# Side-chain changes in a minibinder against an SRPBCC family protein

A methionine on a largely nonpolar helix marked the binding site on this target, an SRPBCC family protein from Pseudomonadota. All structures and effects on binding described here came from computation, and none was measured.

Target sequence: MKEAQVNREIAINRPIDEVWKVLAVDFDTAYEWMTLIPHSFAKEGKPVENASVEGRVCVLTNKGPSGLVADETITRFDEKNYELDVSVETKNSPPGFPVKKSLSQFKLSPSVGGGTTVNFTANMELNALGGVLSPVVKKMTGSQFEQMLKDLKIYMEKGGHLAKGAVA

Starting binder, 87 residues: SKKLEKKLIRLIRKKFKKSDPKEVDKLISFVERKAGIMSPEKAKDFLENGIEAVEIVKGLSVKAVLNFFMFTFPFVNQEDKRPDDFN

This is the structural model for those sequences.
């Protein structure tokens, strides 16, 4: 089986519990901060302990849920240590799509100076085409995950989560 | 970025010179269309990654490479400029 790993991280000038809420607790509303996905919604099913939802579906094209999607299941939700593991499976993928599955791992930790460091690792399982072209796949997915982290940073540092997230 | 586009097209023709000309033309047309609708920065990234992909492929058909381009870059190649709304 052909595999590829990408790791990226970013510092976000917001408290760690705010970042955790957006990233892990409000897992199904990813479309609000990820600029490259048109829509996301909660999967129906039983969440792992303490998780708010079982997972999400991220719609990756303008063809809606019947087109290419990332079907994502939370497999670890560790609110004490700020660790989130997500099993990602692509669905409705055409023959040219190089990634079969991925394990996405988020780890939050305090930054020097009071913010949050978000570390992201994708462990991707590639098909035969992806294996032949793995250097390009790693470069492209690395850039896409880097953009995902930048999107989260921008959204949260502009207070996007606060406008939505008023509590009683 | 016209320089990178010409380079990619030249590499495609060289790599697939023994392939079905209709299929080679489909790949070239895809490259020209996508590079023409992207911002200069996105087009540069697309073309540079395309050049690397064509340089490193071995044992893959021109159809497989076209499929890779069409679907591996969903965030780059997705309808950045759609002429009509979805009706």
């Amino acid at each position: 089986m052909k595999e590829a790993q990408v790791n990226r991280e970013i510092a976000i000038n917001r408290p760690i519990d705010e970042v955790w809420k957006v990233l892990a607790v409000d897992f199904d509303t990813a479309y609000e901060w990820m600029t490259l996905i048109p829509h996301s919604f909660a999967k129906e099913g039983k969440p792992v302990e303490n998780a708010s939802v079982e997972g999400r579906v991220c719609v990756l094209t303008n063809k809606g849920p019947s087109g290419l999607v990332a079907d994502e299941t939370i497999t670890r939700f560790d609110e004490k240590n700020y660790e989130l593991d997500v099993s990602v499976e692509t669905k409705n993928s055409p023959p040219g799509f190089p990634v079969k599955k991925s394990l996405s791992q988020f780890k939050l930790s305090p930054s020097v100076g009071g913010g949050t460091t978000v570390n992201f690792t994708a462990n991707m399982e590639l098909n035969a085409l992806g294996g032949v072209l793995s250097p390009v796949v790693k470069k492209m997915t690395g850039s896409q995950f880097e953009q995902m982290l930048k999107d989260l940073k921008i959204y949260m540092e502009k207070g996007g989560h606060l406008a939505k997230g008023a509590v009683a | 970025s016209k320089k990178l586009e010409k380079k990619l097209i030249r590499l495609i023709r060289k790599k697939f010179k023994k392939s079905d000309p209709k299929e080679v033309d489909k790949l070239i047309s895809f490259v020209e269309r996508k590079a023409g609708i992207m911002s200069p920065e996105k087009a540069k990234d697309f073309l540079e990654n395309g050049i690397e992909a064509v340089e490193i492929v071995k044992g893959l058909s021109v159809k497989a490479v076209l499929n890779f381009f069409m679907f591996t870059f969903p965030f780059v190649n997705q309808e950045d400029k759609r002429p009509d709304d979805f009706n």

## 1. Methionine in place of Phe68

Predicted binding was far weaker with methionine at this position in binder helix 4. The phenylalanine had nestled among the target's Pro98, Leu129, Leu133, Val136 and Val137, and the variant could not be placed reliably. This nonpolar patch probably favored a broad, rigid ring over a flexible chain.

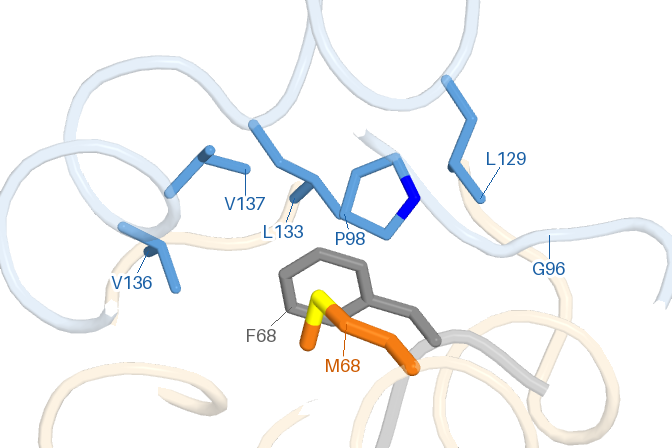
Methionine (new, orange) in place of Phe68 (old, gray), with target Pro98, Leu129, Leu133, Val136 and Val137 (blue). The close-ups each come from a single predicted structure, whose polar contacts are dashed; a bond that most other predictions lack is treated as absent in the text.

## 2. Glutamate in place of Asn49, aspartate in place of Glu52

Together, these helix 3 changes sent computed binding sharply down. Asn49 had rested against target Met140, while Glu52 had met target Val136 and formed a salt bridge with target Lys139. No dependable pose remained. Added charge or shorter reach could have been responsible, but the pair left this unresolved.

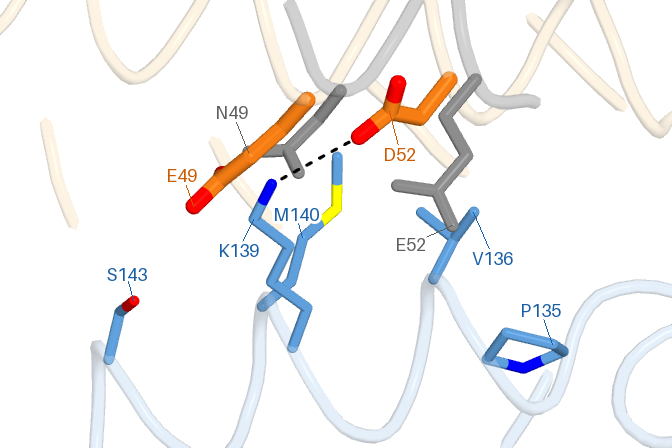
Glutamate and aspartate in place of Asn49 and Glu52, with target Val136, Lys139 and Met140.

## 3. Valine in place of Phe75

Valine here in helix 4 left predicted binding about the same. The ring had touched the target's Leu36, Leu60 and Gln144, whereas the smaller valine found no lasting partner, suggesting that those contacts had added little.

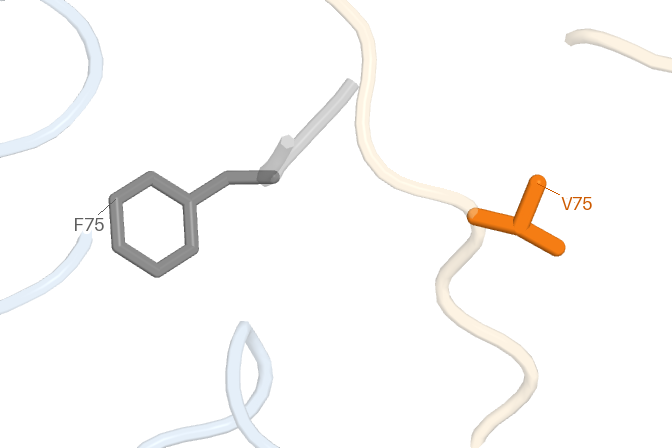
Valine in place of Phe75, with the old binder laid onto the new pose.

## 4. Glycine in place of Gln78

Computed binding hardly moved with glycine in this binder loop. Glutamine's hydrogen bond to the backbone of target Leu60 disappeared and the pose shifted, so that bond seemed dispensable.

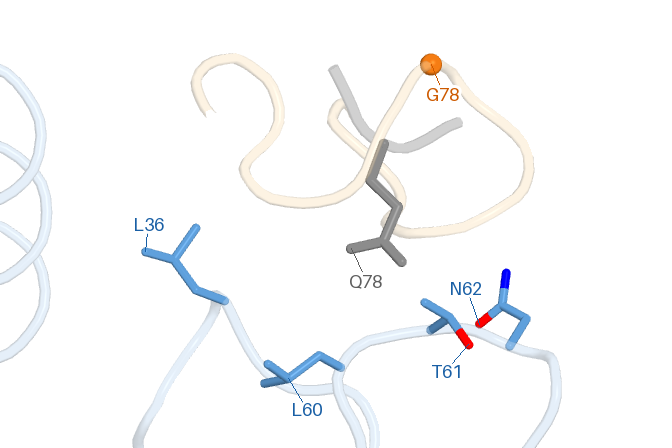
Glycine in place of Gln78, with target Leu36, Leu60, Thr61 and Asn62.

## 5. Tyrosine in place of Phe86

Adding a hydroxyl to this ring in the binder's tail was expected neither to help nor to hurt. Phenylalanine had made no consistent contact, and tyrosine only grazed target Lys63.

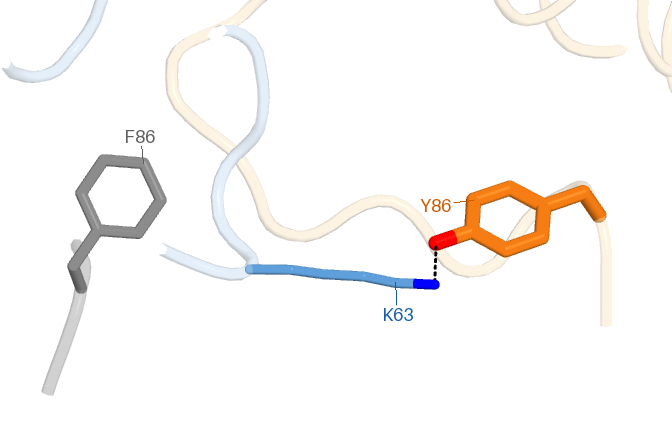
Tyrosine in place of Phe86, with target Lys63 and the old binder laid onto the new pose.

## 6. Lysine in place of Val57, leucine in place of Phe86

These two loop changes produced a far poorer predicted binder. Val57 had leaned on target Leu133, Phe86 had lacked a regular partner, and the variant's placement was uncertain. A charge beside the nonpolar leucine seemed the likelier cause, although neither change was tested alone.

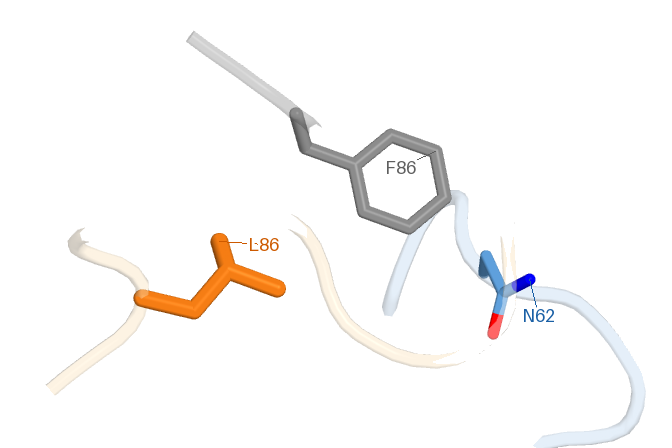
Leucine in place of Phe86, with target Asn62 and the variant laid onto the earlier pose.

## 7. Methionine in place of Phe75

With methionine here, predicted binding was stronger, and this became the best design so far. The side chain exchanged the ring's contacts with target Leu36, Leu60 and Gln144 for one with target Phe97. A flexible nonpolar chain may have fitted where phenylalanine was too stiff and valine too short.

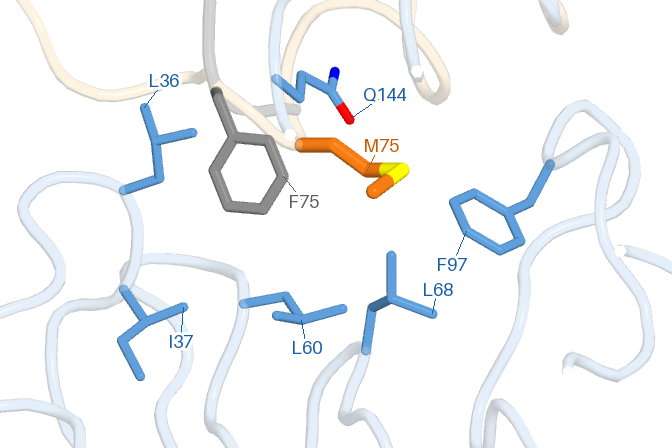
Methionine in place of Phe75, with target Leu36, Leu60, Phe97 and Gln144.

## 8. Tyrosine in place of Lys58

Tyrosine at this loop position was expected to hurt binding badly. The lysine had merely brushed target Val132, yet the variant had no trustworthy pose. So faint a contact did not explain the loss.

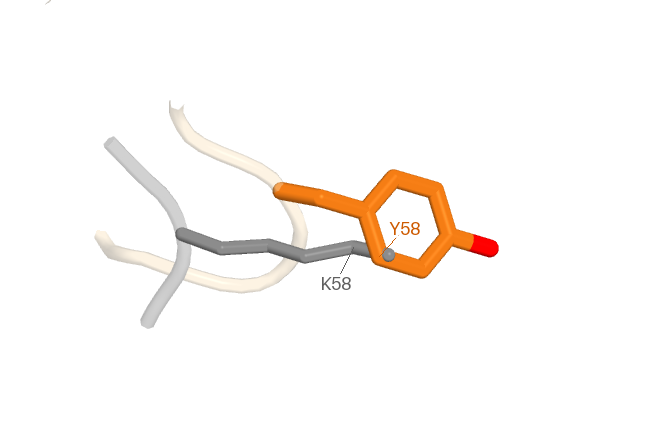
Tyrosine in place of Lys58 on the binder.

## 9. Isoleucine in place of Pro74

Computed binding went up greatly with isoleucine, which was carried forward alongside Met75. The proline, in helix 4, had held no stable contact, whereas isoleucine reached the target's Leu68 and Pro94. It probably covered more nonpolar surface, and removing proline may also have steadied the helix.

Elsewhere, binder Ala53 gained contact with target Leu133, binder Phe68 reached target Met140, and binder Asn67 hydrogen-bonded to the backbone of target Pro95. Binder Leu60 let go of target Leu129, and binder Phe71 of target Pro94 and Gly96.

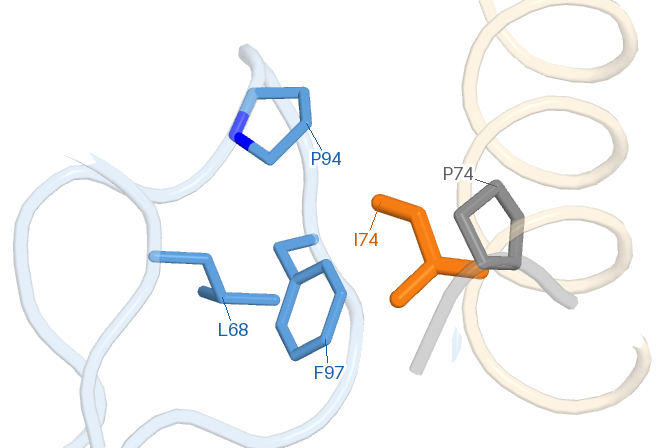
Isoleucine in place of Pro74, with target Leu68, Pro94 and Phe97.

## 10. Asparagine in place of Phe68

The asparagine variant was a much poorer predicted binder than the best design so far. The ring had spanned the target's Pro98, Leu129, Leu133, Val136, Val137 and Met140, and without it no convincing pose emerged. A small polar amide presumably could not cover this patch, and methionine's earlier result suggested that shape mattered too.

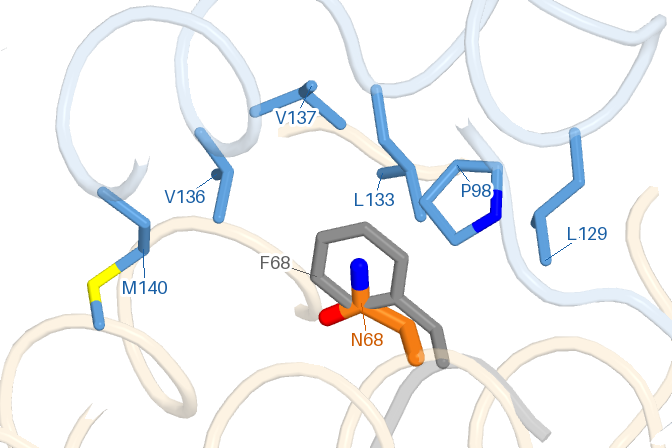
Asparagine in place of Phe68, with target Pro98, Leu129, Leu133, Val136, Val137 and Met140.

## 11. Asparagine in place of Met75

Predicted binding was weaker with asparagine at this position. In the best design so far, Met75 now lay against the target's Met140, Thr141 and Gln144, its backbone hydrogen-bonded to that glutamine. Asparagine still touched Met140 and bonded to Gln144, but lost Thr141. Binder Asn67 also lost its bond to target Pro95, and binder Phe68 and Phe71 parted from target Met140 and Val137, respectively. Hydrogen bonding apparently could not substitute for nonpolar bulk here.

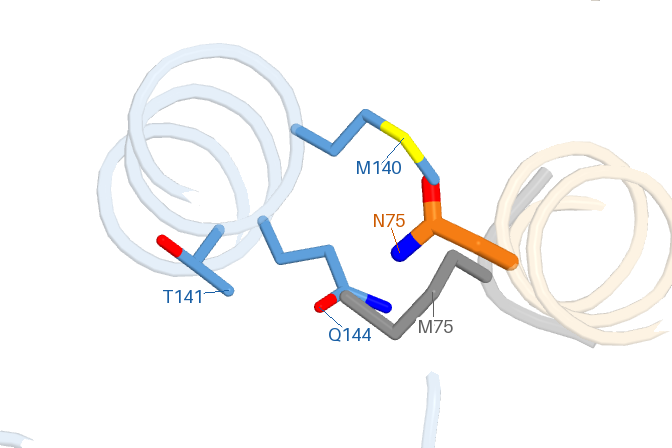
Asparagine in place of Met75, with target Met140, Thr141 and Gln144.

## 12. Phenylalanine in place of Leu60, isoleucine in place of Thr72

This pair made a better predicted binder, and both changes were kept. In the binder's loop, Leu60 had touched target Val132 and Leu133, while the larger ring covered target Ala128, Leu129 and Val132. In helix 4, isoleucine met target Met140 as threonine had, but without a polar hydroxyl. Either change could have improved the nonpolar fit, so neither earned sole credit. The gain came even though binder Val57 left target Leu133, and binder Phe68 and Phe71 left target Met140.

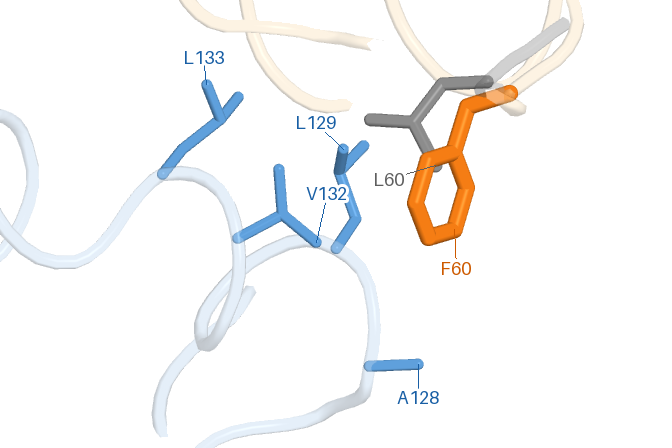
Phenylalanine in place of binder Leu60, with target Ala128, Leu129, Val132 and Leu133.

## 13. Leucine in place of Lys81

Leucine in the binder's tail kept computed binding level and was not adopted. Lysine had made a backbone-to-backbone hydrogen bond with target Thr35 and rested on target Ile37 and Pro38. Leucine met target Thr61 instead, hinting that the tail could settle in several comparable ways.

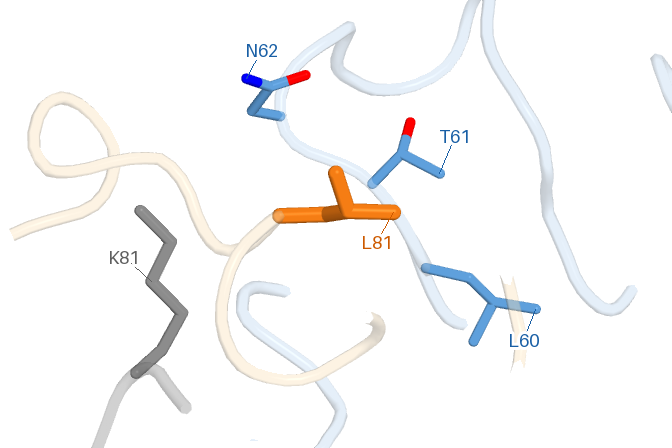
Leucine in place of Lys81, with target Leu60, Thr61 and Asn62 and the old binder laid onto the new pose.

## 14. Alanine in place of Glu52

Trimming this helix 3 residue to alanine left predicted binding essentially unchanged, so glutamate stayed. The salt bridge to target Lys139 vanished, and contact with target Val136 became marginal. The bridge may have been worth little because water competes for surface charges.

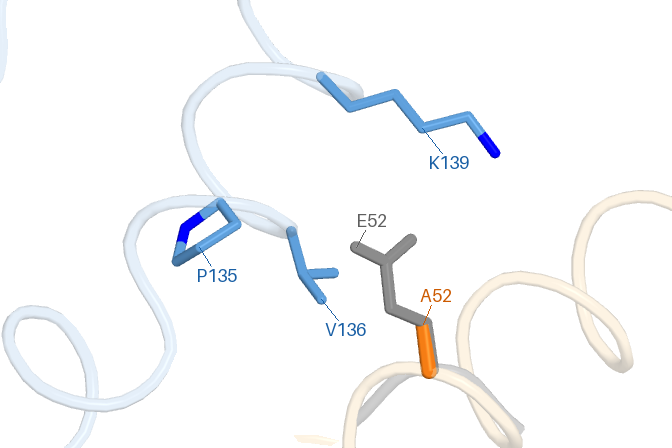
Alanine in place of Glu52, with target Pro135, Val136 and Lys139.

## 15. Isoleucine in place of Met75

Isoleucine gave a comparable predicted binder, and methionine was retained. The branched chain kept contact with target Met140 and Gln144, but lost target Thr141 and the backbone hydrogen bond. Since asparagine had also lost Thr141, nonpolar character seemed more important than that particular contact.

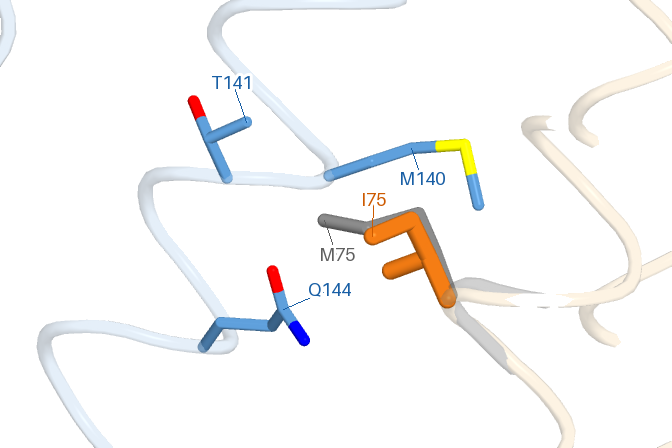
Isoleucine in place of Met75, with target Met140, Thr141 and Gln144.

## 16. Aspartate in place of Asn67

Computed binding held steady with aspartate in helix 4, and the change was not kept. Asparagine had sat against target Pro95, whereas aspartate touched target Pro94 and Gly96 and hydrogen-bonded to the glycine's backbone. Binder Ile74 lost target Pro94, possibly offsetting the new bond.

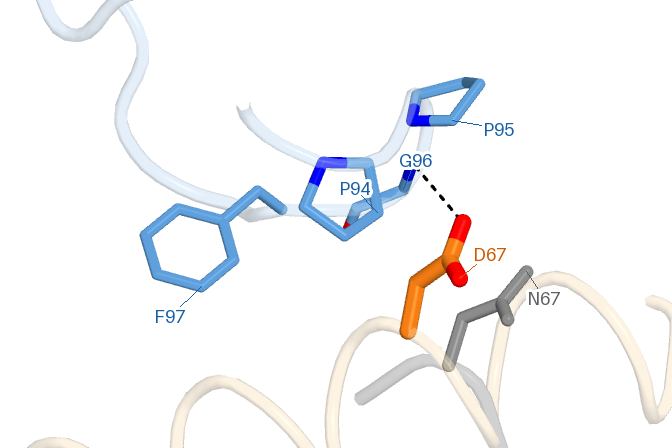
Aspartate in place of Asn67, with target Pro94, Pro95, Gly96 and Phe97.

## The resulting design

Variant 12 was the overall best, combining Phe60, Ile72, Ile74 and Met75. Its predicted binding was far stronger than the starting design's, and its interface was modelled with confidence.

Final sequence: SKKLEKKLIRLIRKKFKKSDPKEVDKLISFVERKAGIMSPEKAKDFLENGIEAVEIVKGFSVKAVLNFFMFIFIMVNQEDKRPDDFN

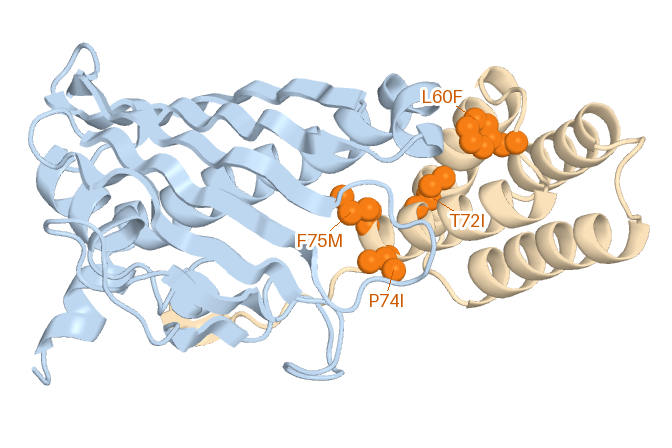
The whole final complex, with the target pale blue, the binder pale orange and side chains that differ from the start as orange spheres.

## What the predictions favored

The predictions favored a nonpolar face on binder helix 4, anchored by an aromatic ring at position 68 between target Pro98 and the helical stretch from Leu129 to Val137. Binder Phe71 lay alongside but was never varied. Isoleucine suited position 74, beside target Pro94, and methionine or isoleucine suited position 75, against target Met140 and Gln144. Binder Phe60 and Ile72 were favored as a pair. The polar contacts of binder positions 52, 67, 78 and 81 could each be altered at little predicted cost.

The changes to avoid in the binder were losing the ring at 68, proline at 74, a small polar residue at 75 and tyrosine at 58, along with the combinations of Glu49 with Asp52 and Lys57 with Leu86.